The target is a YdhG-like domain-containing protein from Litoreibacter: MTVALNDPPYDVEAAFAALSPEVALALRSVRTQILRTAQELEGVGPIHETLKWGEPAYLTQSPKSGTTLRLGQVGGSAAIFVPCSTTIIEDARAIFGDVSDLSGKRGLILGGDGQMLDHVIRAALTYHSRKRVSGATRGGPDRR

The starting design is a 63-residue minibinder: NHPNESPEEREERLEEKAEDLEILIEDILDYLSFRDAKGTVTDGEFAARMRKFLARRRRILAQ

Predicted structure:
């Protein structure tokens, strides 16, 4: 049993509605997966759903556990994006192989391996909290 | 101004400021990815967005 998800804010809904039916369907499915995954993951908290550059974006806040996921397109295909300063796409490439679904250092084209999508979402939502849990910022903490 | 701030409170505030600056850099790089994928951002739009990023940097530094 999953907890009911909030409807998108008015401006985000308008952005989905402006897309072609095929792209909108794919990206709305990813929205559901992002929000459900955030509910399942410890330490992520509520997701702020907004627009970045006119495209749906999903931000962690209180705590700032992860980095931004943004929904868009590459060459007309539905895709998700993470900031290129992260290692998320490079890590996915190391795990899943150098497949055409991975675009540069920041994108995943949808329609391929569902395990890749799940990996990228989880990595993004916990990107900064994984660094804190590892103890890199404290030099060997005894507990969390 | 933070006149009653303890050394520990100052360190926490500076750490939050550093996180906000990291997020700003992530947003700048994400915007560049958006521009590359879209391919239709004009020079004027790009310049206006850069000015907004600089204004955000100033606000974070002033905290």
């Amino acid at each position: 049993m999953t907890v009911a998800l909030n409807d998108p804010p008015y401006d985000v809904e308008a952005a989905f509605a402006a897309l072609s039916p095929e792209v909108a369907l794919a990206l709305r499915s990813v929205r559901t997966q992002i929000l459900r995954t955030a509910q399942e993951l410890e330490g992520v908290g509520p997701i702020h759903e907004t627009l970045k550059w006119g495209e749906p974006a999903y931000l962690t806040q209180s705590p700032k556990s992860g980095t931004t996921l943004r929904l868009g397109q590459v060459g007309g295909s539905a895709a998700i994006f993470v900031p290129c300063s992260t290692t998320i796409i490079e890590d996915a490439r190391a795990i899943f192989g150098d497949v055409s679904d991975l675009s540069g250092k920041r994108g995943l084209i949808l329609g391929g391996d569902g395990q890749m999508l799940d990996h990228v979402i989880r990595a993004a939502l916990t990107y900064h909290s994984r660094k804190r849990v590892s103890g890199a910022t404290r030099g060997g903490p005894d507990r969390r | 101004n933070h006149p009653n701030e303890s050394p520990e409170e100052r360190e926490e505030r500076l750490e939050e400021k550093a996180e906000d600056l990291e997020i700003l850099i992530e947003d700048i790089l994400d915007y560049l990815s958006f521009r590359d994928a879209k391919g239709t951002v004009t020079d004027g739009e790009f310049a206006a967005r850069m000015r907004k990023f600089l204004a955000r940097r100033r606000r974070i530094l002033a905290q």

The site on the target combines loop residues, including Trp53, Lys64 and Pro83 to Thr86, with Lys52, Glu55 and Arg70 on strands and helical residues such as His128 and Arg132. The binder's first helix lays several acidic side chains along this largely basic surface, and its second helix reaches Trp53. All structures and binding changes here come from computational prediction, and none is measured. Each round alters the incumbent, the best design so far.

## Round 1: Y31F

Binder Tyr31, in the first helix, rests against target Trp53. Does Y31F improve or worsen predicted binding?

It worsens it, and the incumbent stays. The variant cannot be placed reliably on the target, so its contacts offer no explanation. Phenylalanine lacks only the hydroxyl, which suggests that this group matters.

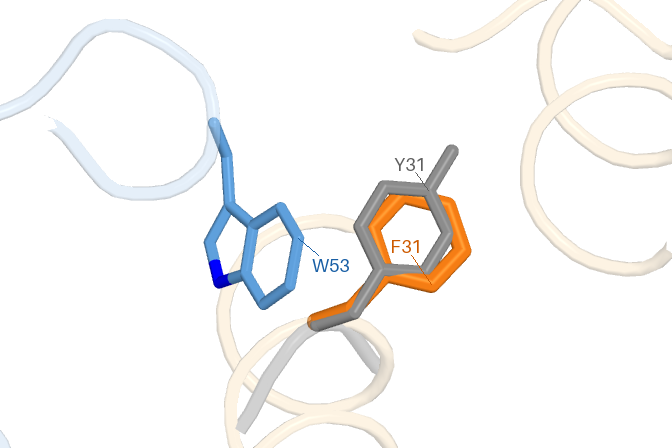
Y31F overlaid on the incumbent's pose beside target Trp53, with the old side chain gray, the new one orange and target residues blue. The close-ups each come from a single predicted structure, whose polar contacts are dashed; some don't hold up in repeat predictions, and the text doesn't count them.

## Round 2: L29S

Leu29, in the binder's first helix, lies against target Ser85. Does binding rise after L29S?

Yes, it is predicted to rise sharply, and the variant becomes the incumbent. Ser29 hydrogen-bonds to target Ser85 and to the backbone of Cys84 and Ser85. Binder Glu26 gains contact with target Thr86, while binder Asp27 leaves target Trp53. A smaller side chain probably lets the helix settle against this loop, perhaps helped by the new bonds.

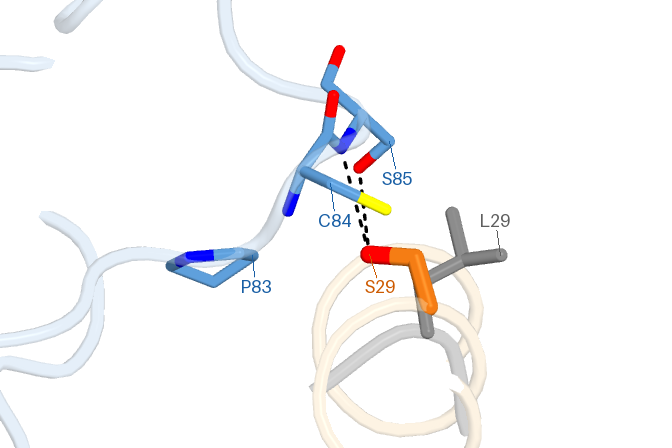
L29S beside target Pro83, Cys84 and Ser85.

## Round 3: I25G/S29A

Binder Ser29 makes those hydrogen bonds, while Ile25, a turn earlier, only grazes target Ser85. How would you characterise the effect of I25G/S29A?

It is favourable: modelled binding improves, and both substitutions carry forward. Gly25 has no consistent partner, Ala29 just brushes target Cys84 and Ser85, and a backbone hydrogen bond between binder Ser33 and target Arg106 disappears. Small size may matter more here than hydrogen bonding, though neither substitution can be credited alone.

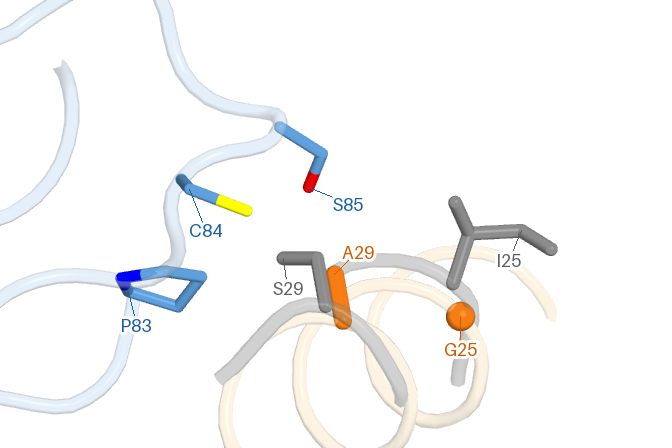
I25G/S29A beside target Pro83, Cys84 and Ser85.

## Round 4: L54A

Leu54, in the binder's second helix, makes no lasting contact with the target. How does L54A fare against the incumbent?

It fares about equally in the prediction and is not kept. Ala54 also stays clear of the target, which probably explains the indifference, although binder Glu19 stops packing against target Arg132.

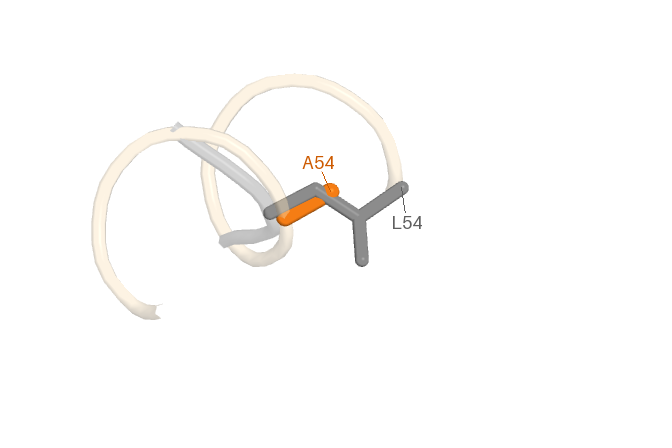
L54A, with no target residue near enough to draw.

## Round 5: D27S/F34R

In the binder's first helix, Asp27 forms a salt bridge with target Lys52, and Phe34 leans on target Trp53 and Glu55. Is D27S/F34R a gain or a loss?

It is seemingly a large loss in computed binding, and the incumbent stands. No dependable bound arrangement emerges. Removing a charge pair could be responsible, as could replacing an aromatic ring with a positive charge near a basic surface; the two cannot be separated here.

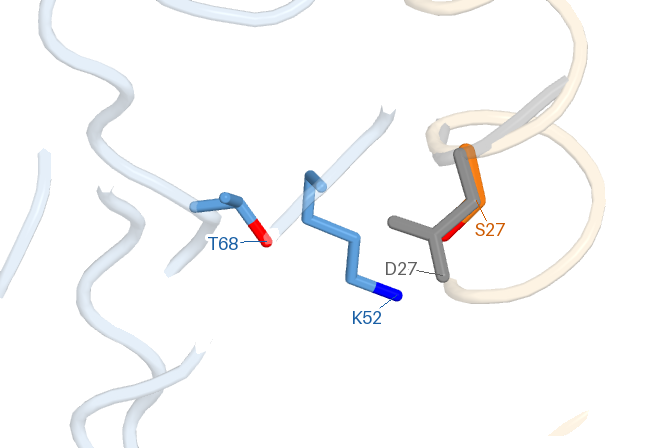
D27S overlaid on the incumbent's pose beside target Lys52 and Thr68.

## Round 6: D20P/A29L

On the same helix, binder Asp20 pairs with target Lys64, and binder Ala29 lightly touches target Cys84 and Ser85. Does D20P/A29L improve or worsen binding?

It greatly worsens predicted binding and is dropped, with no trustworthy placement on the target. Proline removes the charge and tends to break helices, while leucine restores the bulk removed in round 2. Either or both may be to blame.

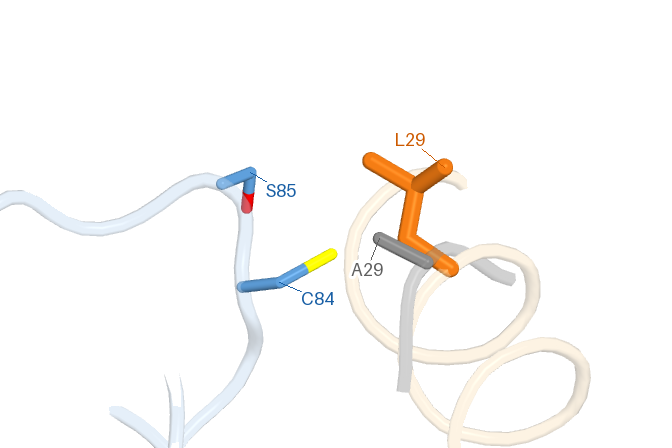
A29L beside target Cys84 and Ser85.

## Round 7: E19L

Glu19, in the binder's first helix, lies against target Arg132 and forms a salt bridge with it. Does binding rise after E19L?

Yes, computed binding rises, and Leu19 joins the incumbent. It now sits against target His128. Covering that ring with a nonpolar side chain may be worth more than a charge pair that must compete with water.

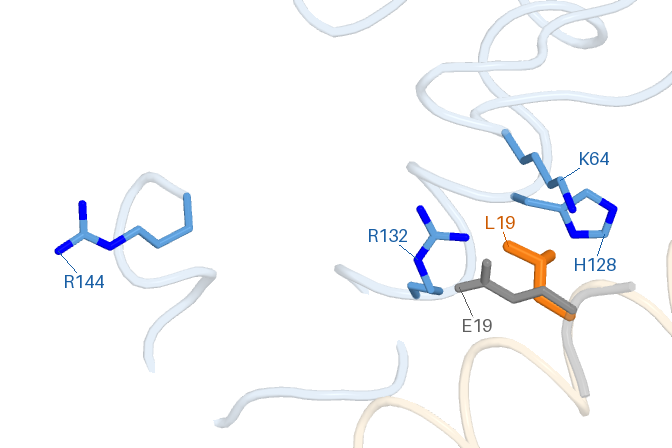
E19L with target Lys64, His128, Arg132 and Arg144.

## Round 8: E26Y

Glu26, in the binder's first helix, hydrogen-bonds to target Thr67 and His128 and nestles among Pro83, Thr86 and His128. What effect does E26Y have?

It is strongly unfavourable: predicted binding suffers badly, so glutamate stays. Tyrosine touches target Pro83, Ser85, Thr86, Tyr127 and His128 but makes neither hydrogen bond. Broader contact apparently cannot replace a well-placed carboxylate, and the ring may be too bulky.

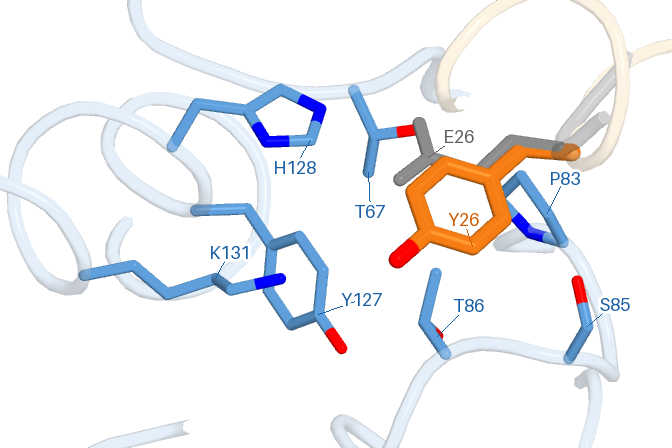
E26Y among target Thr67, Pro83, Ser85, Thr86, Tyr127 and His128.

## Round 9: I23D

Ile23, in the binder's first helix, presses against target Lys64 and His128. How does I23D compare with the incumbent?

It is predicted to fare worse and is set aside. Asp23 scarcely reaches Lys64 and loses His128. Even beside a lysine, this position seems to need nonpolar bulk more than negative charge.

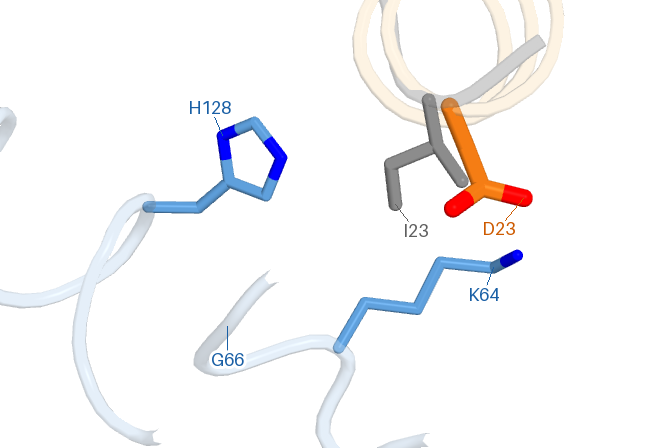
I23D beside target Lys64, Gly66 and His128.

## Round 10: F34Y

Binder Phe34 rests on target Trp53 and Glu55. Would you call F34Y a gain or a loss?

It is seemingly neither, a wash in modelled binding, so phenylalanine remains. Tyr34 keeps both contacts and adds a hydrogen bond to the backbone of Trp53. That bond may only repay the cost of taking the hydroxyl out of water.

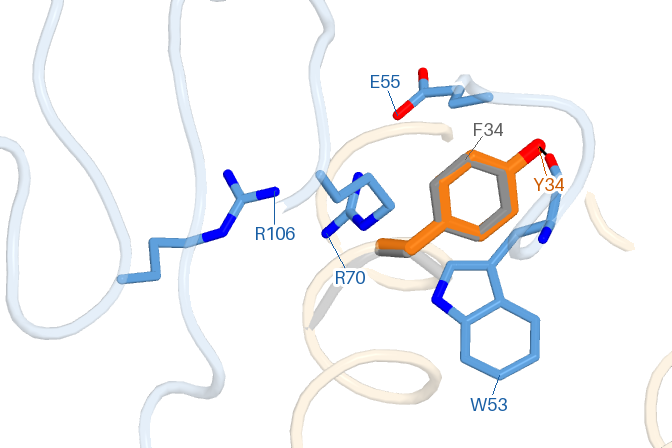
F34Y with target Trp53, Glu55, Arg70 and Arg106.

## Round 11: E22D

Glu22, in the binder's first helix, touches target His128 and forms a salt bridge with Lys131. Does E22D improve or worsen binding?

It does neither; the prediction looks neutral, and the incumbent stays. The shorter Asp22 loses the bridge and only skims His128, while binder Leu19 gains contact with target Lys64. The bridge may contribute little, or the new contact may offset its loss.

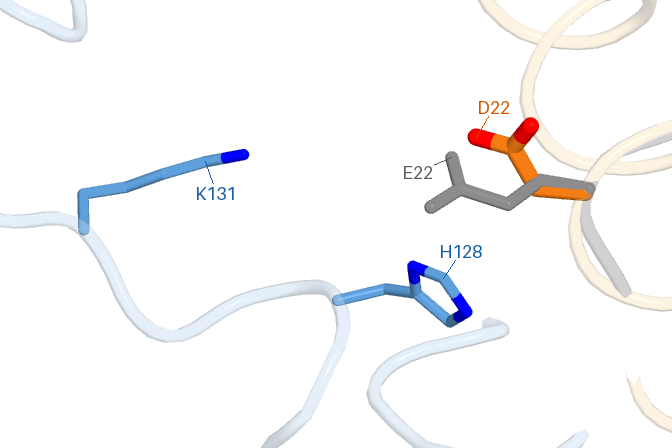
E22D beside target His128 and Lys131.

## Round 12: L19D

Binder Leu19 sits against target His128. Does binding rise after L19D?

No, it is expected to fall, and leucine is retained. Asp19 forms a salt bridge with target Arg132, but neither it nor binder Ile23 now packs against His128. As in round 7, nonpolar contact with the histidine appears more useful than pairing with the arginine.

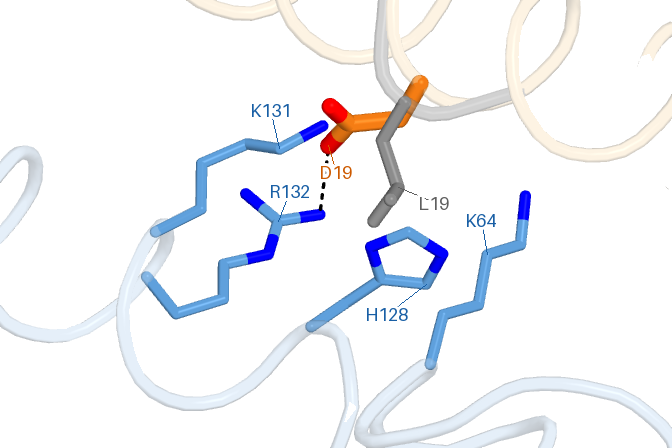
L19D with target Lys64, His128, Lys131 and Arg132.

## Round 13: F34W

The ring of binder Phe34 meets target Trp53 and Glu55. How would you describe the effect of F34W?

It is neutral: computed binding is essentially unaltered, and the substitution is not adopted. Trp34 keeps Trp53 and trades Glu55 for target Arg70. Together with F34Y, this suggests that different aromatic rings serve similarly as long as they reach Trp53.

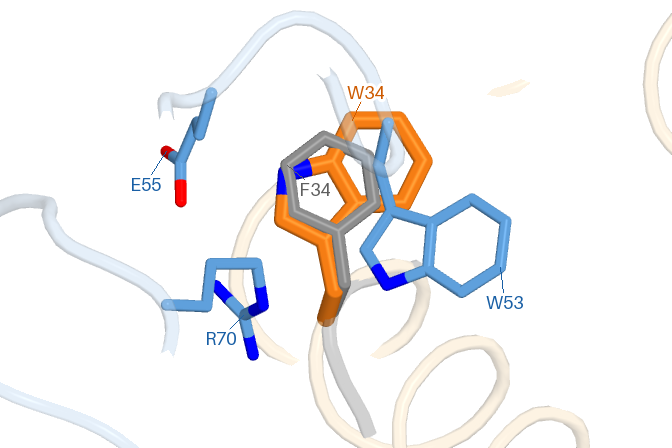
F34W beside target Trp53, Glu55 and Arg70.

## Round 14: R49L

Arg49 reaches from the binder's second helix to lie against target Trp53. How does R49L fare against the incumbent?

It is predicted to fare about equally, so arginine stays. Leu49 touches the same tryptophan, which suggests that the positive charge is dispensable and a hydrocarbon surface is enough.

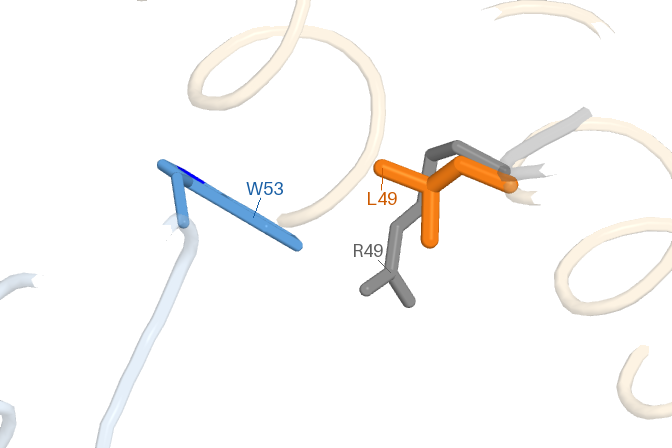
R49L beside target Trp53.

## Round 15: Y31M

Binder Tyr31 still rests against target Trp53. Is Y31M a gain or a loss, in your view?

It appears to be a heavy loss in predicted binding and is discarded. Met31 still touches Trp53, but binder Asp30 loses its hydrogen bond to that residue, binder Phe53 loses contact with it, and binder Asp27 loses its bridge to target Lys52. Binder Lys38 now pairs with target Glu55, and binder Val41 meets Trp53. The interface seems to shift, as though tyrosine holds its neighbours in register.

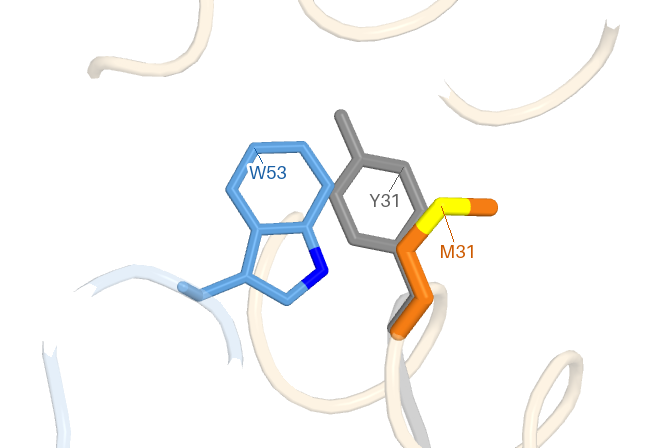
Y31M beside target Trp53.

## Round 16: I23Q/G25L

Binder Ile23 contacts target Lys64 and His128, while binder Gly25 at most grazes target Ser85. Does I23Q/G25L improve or worsen binding?

It worsens modelled binding, and the incumbent holds. Gln23 keeps Lys64 and hydrogen-bonds to the backbone of target Gly66 but loses His128, while Leu25 hardly touches Ser85. Binder Leu19 and Asp27 gain contact with target Lys64 and Trp53 respectively, and binder Glu22 loses its bridge to target Lys131. Losing His128 is a plausible cause, as in round 9, but bulk at position 25 could also contribute.

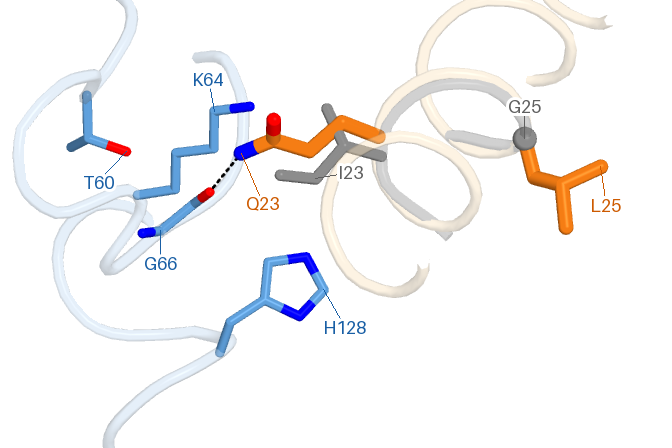
I23Q/G25L with target Thr60, Lys64, Gly66 and His128.

## Round 17: Y31V

The partner of binder Tyr31 remains target Trp53. Does binding rise after Y31V?

No, predicted binding falls steeply, and tyrosine stays. There is no reliable model of the complex to inspect. Valine is short, branched and less suited to helices, and it presumably replaces neither the ring nor the hydroxyl.

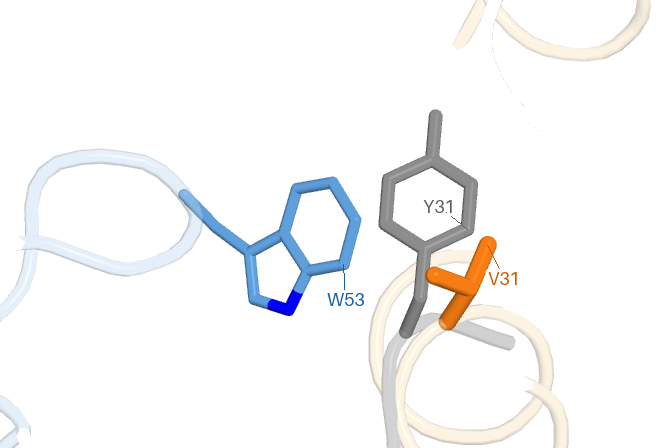
Y31V beside target Trp53.

## What the predictions favor

The best design overall is the round 7 variant, which carries E19L/I25G/L29A relative to the start. It is predicted to bind far better than the starting design, through a confidently modelled interface.

Its sequence is: NHPNESPEEREERLEEKALDLEILGEDIADYLSFRDAKGTVTDGEFAARMRKFLARRRRILAQ

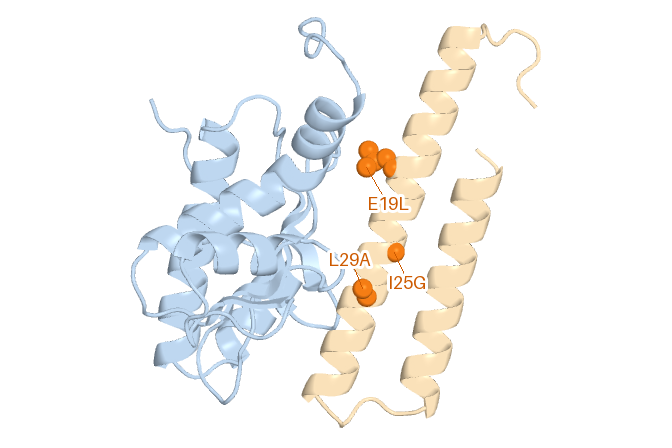
The whole final complex, with the target pale blue, the binder pale orange and the side chains that differ from the start as orange spheres.

The predictions favor a binder that surrounds target Trp53. Binder position 31 needs tyrosine, for which phenylalanine, methionine and valine all fall short. Position 34 accepts phenylalanine, tyrosine or tryptophan, and the second helix completes the cluster with Phe53 and either arginine or leucine at 49.

They also favor an acidic face on the first helix. Binder Glu26 hydrogen-bonds to target Thr67 and His128, while binder Asp20, Asp27 and Asp30 pair with target Lys64, Lys52 and Arg70 respectively, although none of these aspartates is tested alone. At binder positions 19 and 23, however, leucine and isoleucine against target His128 are preferred to acids. Near the target's Cys84 and Ser85, the favored side chains are small, at binder position 29 and possibly at 25.

The changes to avoid are bulk against that loop, tyrosine in place of binder Glu26, acids at 19 or 23, and probably proline within the first helix. An added hydrogen bond or salt bridge does not by itself promise better predicted binding, especially when it costs contact with target His128.